# A nanobody on a mixed helix-and-strand surface: working through the replacements

The surface to be covered belongs to the DUF7124 domain-containing protein of Halococcus salifodinae. It joins helices and strands, with exposed greasy and aromatic side chains set among charged ones. What should a nanobody, a small single-domain antibody, place against it?

The target sequence: MTLAVDLAALHRLQNPRAVVVDTRQWAQHVGIVAKDSDAAVGFTTRHVIRRDFPRNSCDRKTALKNAHSRFKTDRHVYVGVEDSRILAEGSEWEFLYVETAAEMAGWLLGDDTCDDRTLRARLRKLF

The starting nanobody: QVQLQESGGGLVQPGGSLRLSCAASGTISGLNFMGWYRQAPGKERELVASIFTPRGLRYAESVEGRFTISRDNVKNTLYLQMNSLKPEDTAMYYCRDFLTRSWGQGTQVTVSS

Modelled complex:
Amino acid sequence: MTLAVDLAALHRLQNPRAVVVDTRQWAQHVGIVAKDSDAAVGFTTRHVIRRDFPRNSCDRKTALKNAHSRFKTDRHVYVGVEDSRILAEGSEWEFLYVETAAEMAGWLLGDDTCDDRTLRARLRKLF
Amino acid sequence: QVQLQESGGGLVQPGGSLRLSCAASGTISGLNFMGWYRQAPGKERELVASIFTPRGLRYAESVEGRFTISRDNVKNTLYLQMNSLKPEDTAMYYCRDFLTRSWGQGTQVTVSS
Repeated sequence: MTLAVDLAALHRLQNPRAVVVDTRQWAQHVGIVAKDSDAAVGFTTRHVIRRDFPRNSCDRKTALKNAHSRFKTDRHVYVGVEDSRILAEGSEWEFLYVETAAEMAGWLLGDDTCDDRTLRARLRKLF
Repeated sequence: QVQLQESGGGLVQPGGSLRLSCAASGTISGLNFMGWYRQAPGKERELVASIFTPRGLRYAESVEGRFTISRDNVKNTLYLQMNSLKPEDTAMYYCRDFLTRSWGQGTQVTVSS
């Protein structure tokens, strides 16, 4: 599959580099899309994150469209937040809320809790 | 509209085995991004196993090595093979589709001597 992760969704996760590394074990292509392309470059540089798309600075809808055209996998999944859901609507991209993706894949949300038991309980309440 | 129907629950002795089935119907495309949850009396619903890609299988620590999630795309059916059952596995078991956030009705599993 081809996976696109919204930068806003990455900000919701603890240890975003480890999350992206985990996704590469089961996704063939991993991209990071953002409202602010410079913010995405800064974030991926700071966290030492390698992304497969976008190649060039562009808006999120253009990045998703171009990635779908470029990467011919069986599925195209976009992990995002409520504000990003509209970008998948009417497209070939299947939308997944970051909270749902975190529960499914065992990723930790970036809440202030230090107790792993407490974090698991909060994730279950959200889903 | 996705519809999920669980079956295969029942009463079993400790150390026994059960195979749960989840028949999926409606507009669901494939059986990726699905999972099994359970809820014991007085407890919160917990994720037991999930499947989201051919390589994306995850299990709760309490069931790893004993339970196996699998799918049959021809029958549109998700399975949970449960081996070496323990009394603490007693719960209502639910199938979920993560993309539509849909739940099945549940099937009861009771492990008792």

Numbering is sequential along each chain, not an antibody scheme. On the target, the site includes helix residues D22, W26, T100, E103, M104 and A105, strand residues R75, V77, E94, L96 and Y97, and M1 in a loop. In the starting model, the binder's F33 (CDR1), F52 (CDR2) and F98 (CDR3) lie against nonpolar parts of this site, while its R96 pairs with the target's E103.

All structures here are computed, and every effect is inferred from how a structure prediction model rates the interface; nothing was measured. Each variant is compared with the reference, meaning the best design so far. At first, that is the starting design.

## R101L

Problem: I would appreciate it if you could let me know whether R101L, in CDR3, tends to improve or spoil binding to the target.

Solution: It is predicted to do neither, so the reference stays. R101 lies against the target's Y97; L101 rests on T100 instead. Perhaps one modest contact simply stands in for another, even though a positive charge is gone.

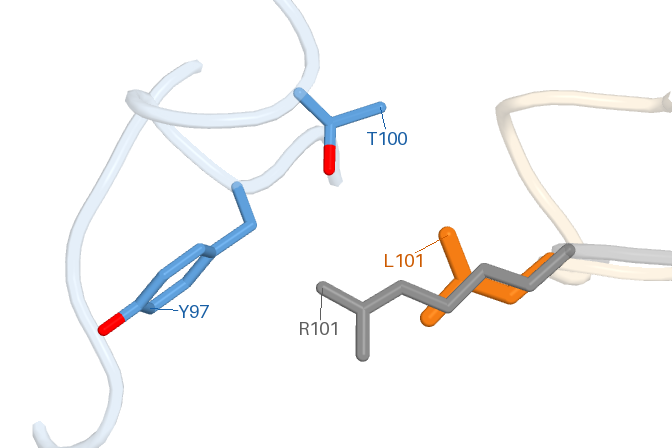
The R101L replacement near target residues Y97 and T100, with the old side chain gray, the new one orange and the target's residues blue. These views use one predicted model apiece and draw its polar contacts as dashes; only those that persist from model to model count as bonds in the text.

## L99F

Problem: Report the expected binding outcome of L99F, also in CDR3, relative to the reference.

Solution: Likely comparable to the reference, which is kept. L99 touches the target's L96, whereas F99 reaches R75, V77, E94, F95 and L96. The larger ring finds more neighbors, yet no predicted gain follows, and the contacts don't say why.

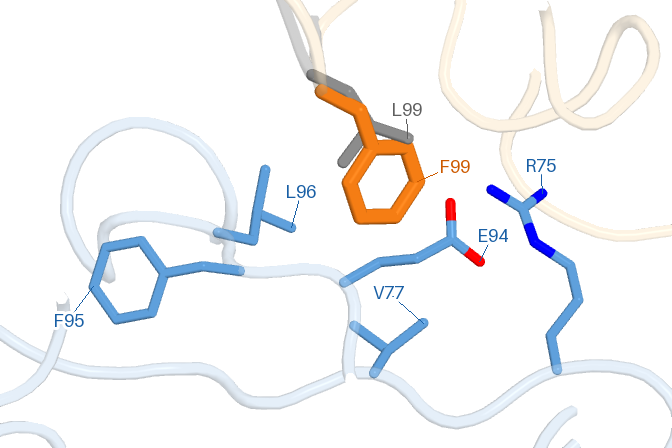
The L99F replacement with target residues R75, V77, E94, F95 and L96.

## R96D

Problem: Does R96D, in CDR3, reduce binding to the target?

Solution: Yes, the prediction is that it reduces it, and the reference stands. R96 forms a salt bridge with the target's E103. D96 carries the opposite charge, so repulsion from E103 is a plausible cause, though the model doesn't place the new side chain with confidence.

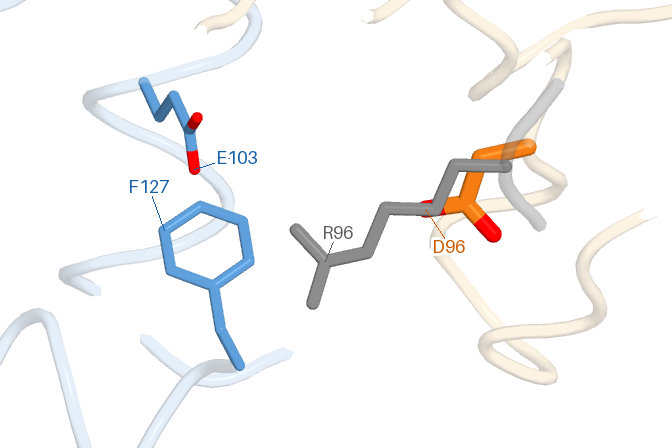
The R96D replacement near target residues E103 and F127.

## R96Q

Problem: With respect to the target, would you kindly let me know whether R96Q is predicted to be an improvement on the reference?

Solution: No, a step backward, and the reference is unchanged. Q96 is polar but uncharged, so it cannot keep the salt bridge to the target's E103. Its own position is uncertain in the model. Loss of the positive charge would fit the result for both replacements here.

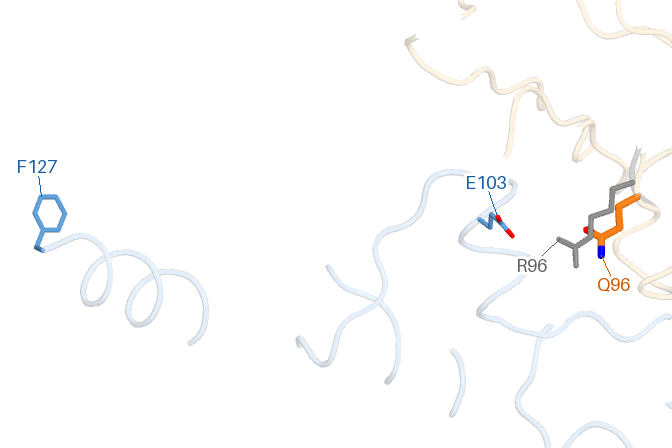
The R96Q replacement near target residues E103 and F127.

## F33S

Problem: I'd be very thankful if you could tell me whether F33S, in CDR1, loses or gains affinity relative to the reference.

Solution: It is predicted to lose affinity, so F33 stays. This ring sits among the target's M1, R75, V77, L96 and M104. S33 is small and polar, and probably cannot fill that mostly nonpolar setting; the model gives it no dependable placement.

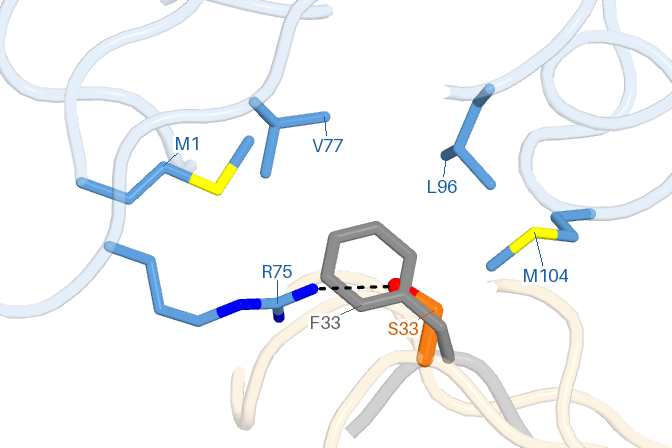
The F33S replacement with target residues M1, R75, V77, L96 and M104.

## F52I

Problem: Does F52I, in CDR2, tend to improve or spoil binding to the target?

Solution: It tends to improve it, by prediction, and I52 enters the reference. Both side chains touch the target's W26, M104 and A105. Nearby, the binder's F33 gains W26 but gives up R75, and its T53 leaves M1. A smaller nonpolar side chain may simply suit this spot better, but the contacts alone don't settle it.

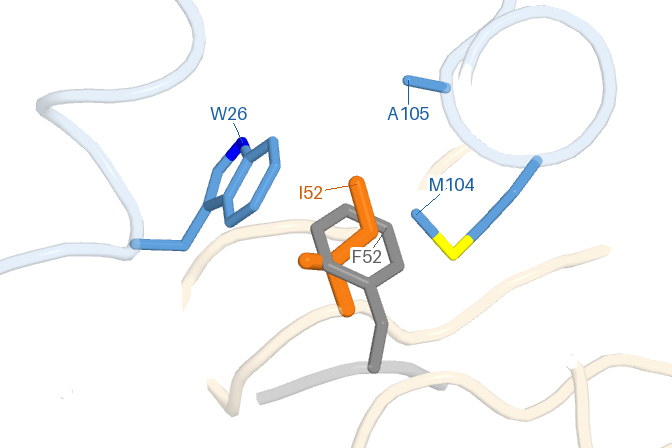
The F52I replacement with target residues W26, M104 and A105.

## S29Y

Problem: Report the expected binding outcome of S29Y, in CDR1, relative to the reference, which now carries I52.

Solution: Likely impaired relative to the reference, so S29 remains. S29 makes only slight contact with the target's R75, while Y29 lies firmly against it. The added contact brings no predicted benefit, and the model doesn't reveal the cost.

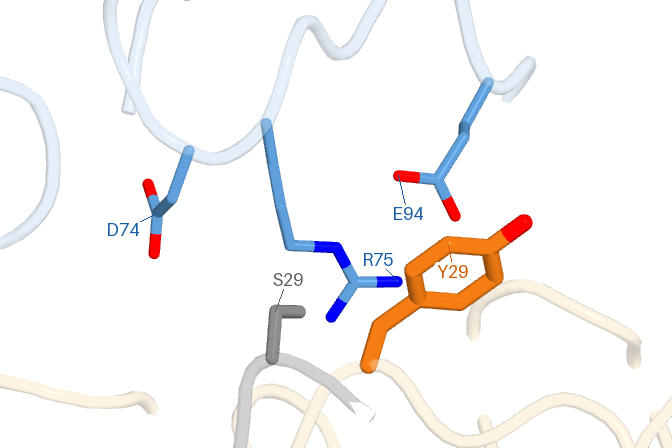
The S29Y replacement near target residues D74, R75 and E94.

## F98V

Problem: Does F98V, in CDR3, reduce binding to the target?

Solution: Yes, and by a large predicted margin; F98 is retained. F98 touches the target's T100 and M104. V98 keeps both and adds L96, but elsewhere the binder's Y37 loses E103 and its R101 loses Y97. The smaller, nonaromatic side chain may support the surrounding interface less well.

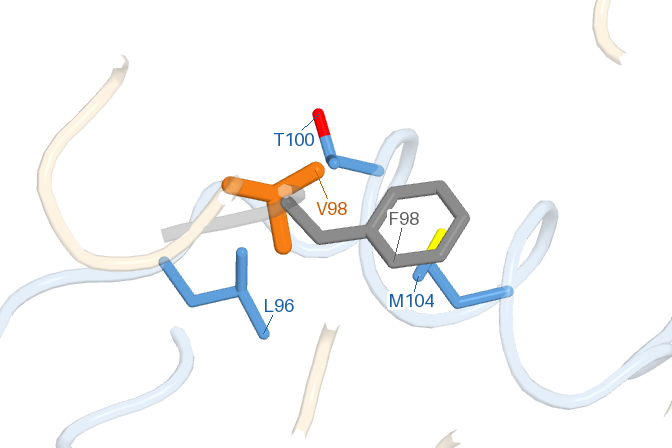
The F98V replacement with target residues L96, T100 and M104.

## G56D and R101L

Problem: With respect to the target, is the variant joining G56D in CDR2 to R101L in CDR3 predicted to be an improvement on the reference?

Solution: Yes, a large predicted improvement, and both replacements are carried forward. G56 only grazes the target's W26; D56 comes near D22, a like charge that would not obviously help. L101 keeps R101's contact with Y97 and adds T100, and the binder's L99 gains E94. R101L was neutral on the starting design, but G56D has not been tried alone, so the credit cannot be divided.

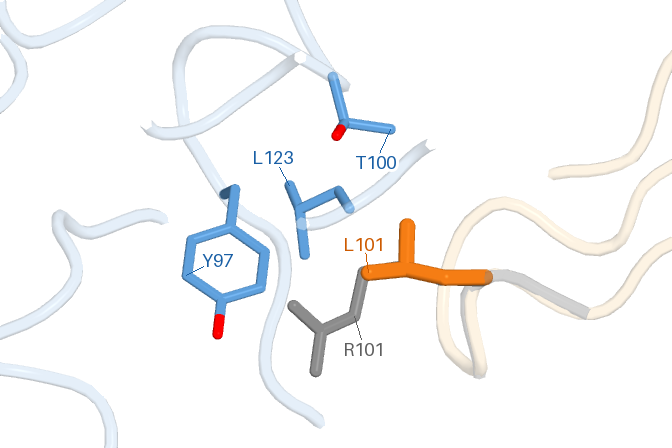
R101L from the paired variant near target residues Y97, T100 and L123, with the old binder laid onto the new pose.

## I52P and L101R

Problem: I'd be very thankful if you could tell me whether I52P in CDR2 with L101R in CDR3 loses or gains affinity relative to the reference, which now has I52, D56 and L101.

Solution: It loses affinity, and heavily, by prediction; the reference holds. P52 keeps the target's W26 and M104 but drops A105, while R101 keeps Y97 and drops T100. Both changes trim contacts, and the pair doesn't show which matters more.

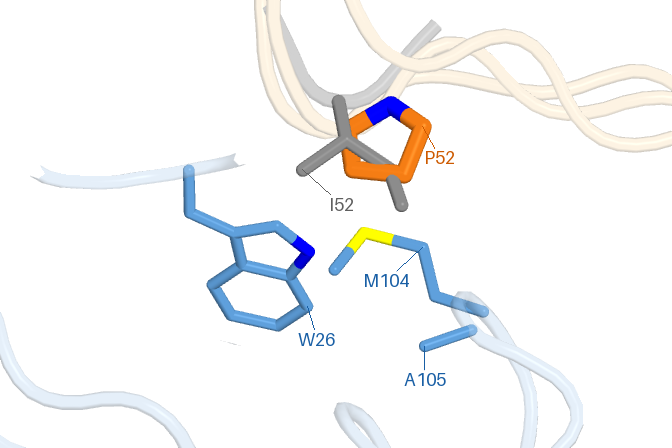
The I52P replacement with target residues W26, M104 and A105.

## F33V

Problem: Does F33V, in CDR1, tend to improve or spoil binding to the target?

Solution: It tends to spoil it, with a large predicted loss, so F33 is kept. In this reference F33 touches the target's M1, W26, V77, L96 and M104; V33 retains only M104. V33 is nonpolar too, so the likely shortfall is size.

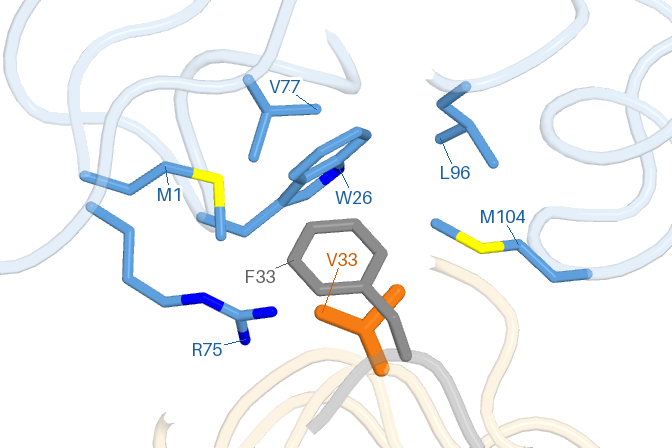
The F33V replacement with target residues M1, W26, R75, V77, L96 and M104.

## S29Y and N32R

Problem: Report the expected binding outcome of S29Y together with N32R, both in CDR1, relative to the reference.

Solution: Likely far weaker than the reference, which is unchanged. Y29 now lies on the target's R75 and E94. R32 gains a salt bridge with D74 but also sits close to R75, where like charges should repel. S29Y was unfavorable alone on an earlier reference; N32R has no test of its own, so its share is unknown.

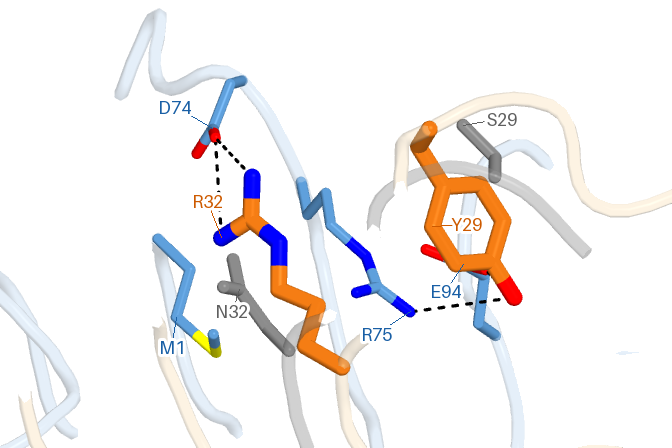
The N32R and S29Y replacements near target residues M1, D74, R75 and E94.

## S50L

Problem: Does S50L, in CDR2, reduce binding to the target?

Solution: Yes, greatly, according to the prediction, and S50 stays. The S50 side chain hydrogen-bonds to the backbone of the target's M104. L50 can only lie against M104, and nearby the binder's L47 loses M104 while its I52 loses A105. A nonpolar side chain cannot replace that hydrogen bond, which probably contributes to the loss.

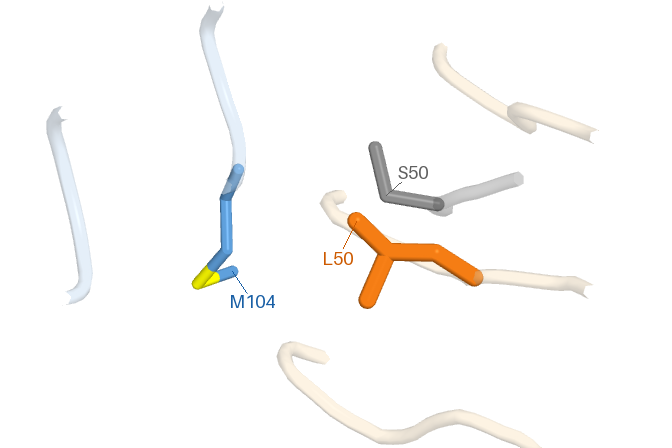
The S50L replacement beside target residue M104.

## D56M

Problem: With respect to the target, is D56M, in CDR2, predicted to be an improvement on the reference?

Solution: No, a step backward, so D56 remains. M56 gains the target's Q25 and W26 and removes the like charge near D22, which sounds helpful. Yet the binder's R58 loses its salt bridge with D22, and its L99 loses E94. Those losses may outweigh the new contacts.

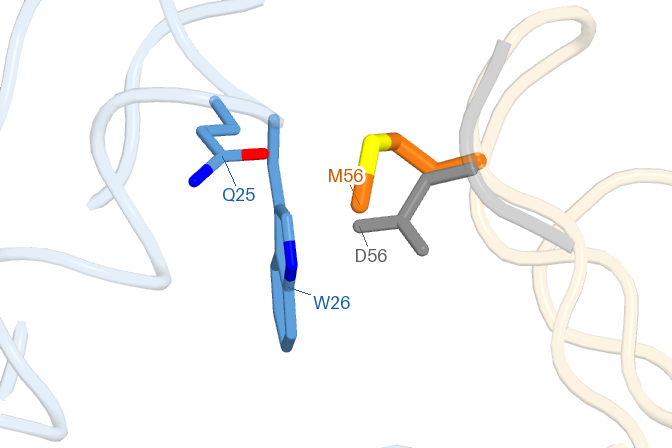
The D56M replacement near target residues Q25 and W26.

## S29D and F33Y

Problem: Does the variant with S29D and F33Y, both in CDR1, lose or gain affinity relative to the reference?

Solution: It is predicted to lose a great deal, and the reference stands. D29, like S29, makes only slight contact with the target's R75. Y33 keeps M1, V77 and M104 and gains R75, but loses W26 and L96. The added polar hydroxyl may be unwelcome there, though this pair cannot separate the two effects.

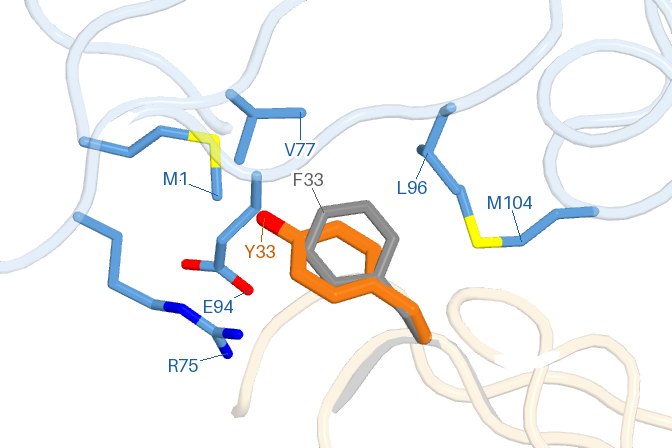
The F33Y replacement near target residues M1, R75, V77, E94, L96 and M104, with the old binder laid onto the new pose.

## I52M and R58Y

Problem: Would I52M with R58Y, both in CDR2, be expected to improve or spoil binding to the target?

Solution: It is expected to spoil it badly, so neither is adopted. I52 touches the target's W26, M104 and A105. R58 forms a salt bridge with D22 and a side-chain hydrogen bond to the backbone of A105. Y58 lacks the positive charge for that salt bridge, but neither new side chain is placed reliably, and the blame cannot be divided.

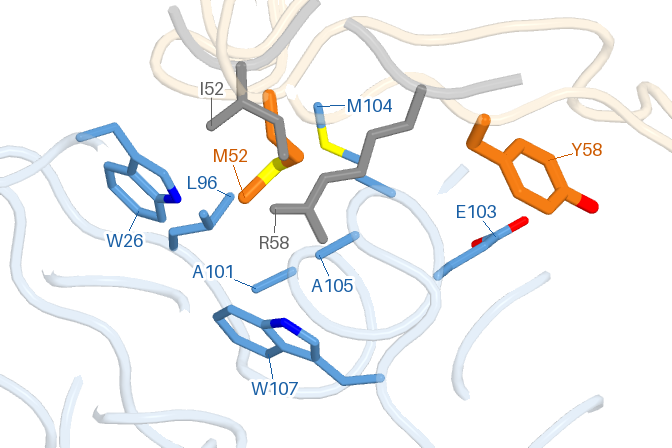
The I52M and R58Y replacements near target residues W26, L96, A101, E103, M104, A105 and W107.

## F98L

Problem: Report the expected binding outcome of F98L, in CDR3, relative to the reference.

Solution: Likely far weaker than the reference, so F98 stays. L98 touches the same target residues as F98, T100 and M104, so the contacts don't explain the drop. Since L98 is greasy but not aromatic, the lost ring is a reasonable suspect.

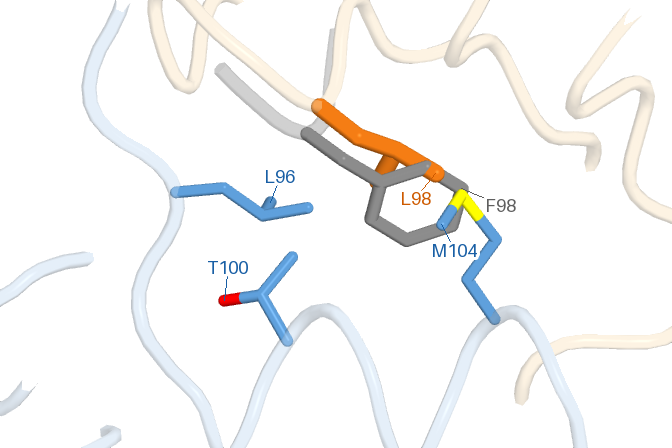
The F98L replacement with target residues L96, T100 and M104.

## F33Y

Problem: Does F33Y, now on its own in CDR1, reduce binding to the target?

Solution: Yes, with a large predicted reduction, and F33 is retained. F33 meets the target's M1, W26, V77, L96 and M104, while Y33 has no dependable placement. The ring survives, so the extra hydroxyl is the likely problem. This replacement alone is enough for a large predicted loss, whatever S29D adds.

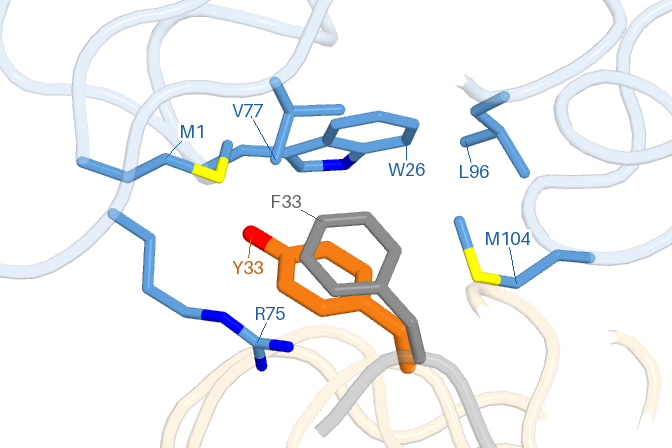
The F33Y replacement with target residues M1, W26, R75, V77, L96 and M104.

## The design that remains

The best design overall carries F52I, G56D and R101L, and is predicted to be far better than the starting nanobody.

The final nanobody: QVQLQESGGGLVQPGGSLRLSCAASGTISGLNFMGWYRQAPGKERELVASIITPRDLRYAESVEGRFTISRDNVKNTLYLQMNSLKPEDTAMYYCRDFLTLSWGQGTQVTVSS

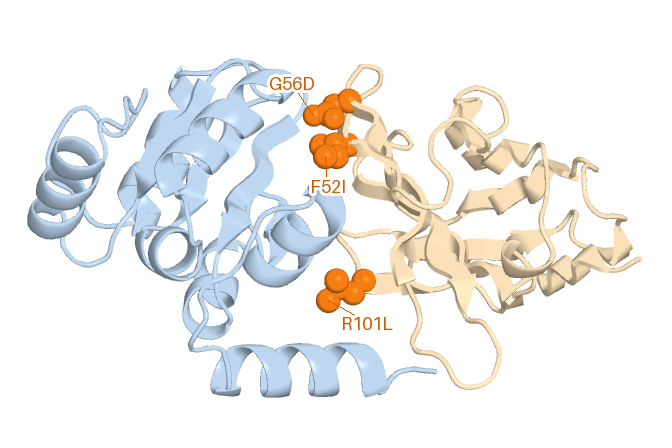
The whole final complex, with the target pale blue, the binder pale orange and the side chains that differ from the start shown as orange spheres.

## What this target wants from a binder

The predictions favor a nonpolar core with aromatic rings at two positions. Binder position 33 calls for F, facing the target's M1, W26, V77, L96 and M104: S, V and Y all fare worse, so size and a nonpolar character both seem to count. Position 98 also favors F, against T100 and M104, since V and L fall far behind.

In CDR2, I at position 52 is preferred to F beside W26, M104 and A105. P and M look poor there, but each came with another replacement. Position 50 favors S, whose side chain hydrogen-bonds to the backbone of M104. R58 is worth keeping for its links to D22 and A105, though its only replacement was also paired. D56 is favored over M, despite lying near D22; its advantage over G was never isolated.

In CDR3, R96 did better than D or Q in the starting design, where it pairs with E103. That salt bridge is absent from the final model's contacts, so its later importance is uncertain. Positions 99 and 101 look more tolerant: L99F and R101L were each neutral when tried alone on the starting design.

What should be avoided? The predictions speak against shrinking or adding polarity at F33, losing the ring at F98, and placing a nonpolar side chain at S50. They also disfavor Y at position 29, where extra contact with R75 brings no benefit. More contacts do not, by themselves, make a better design here.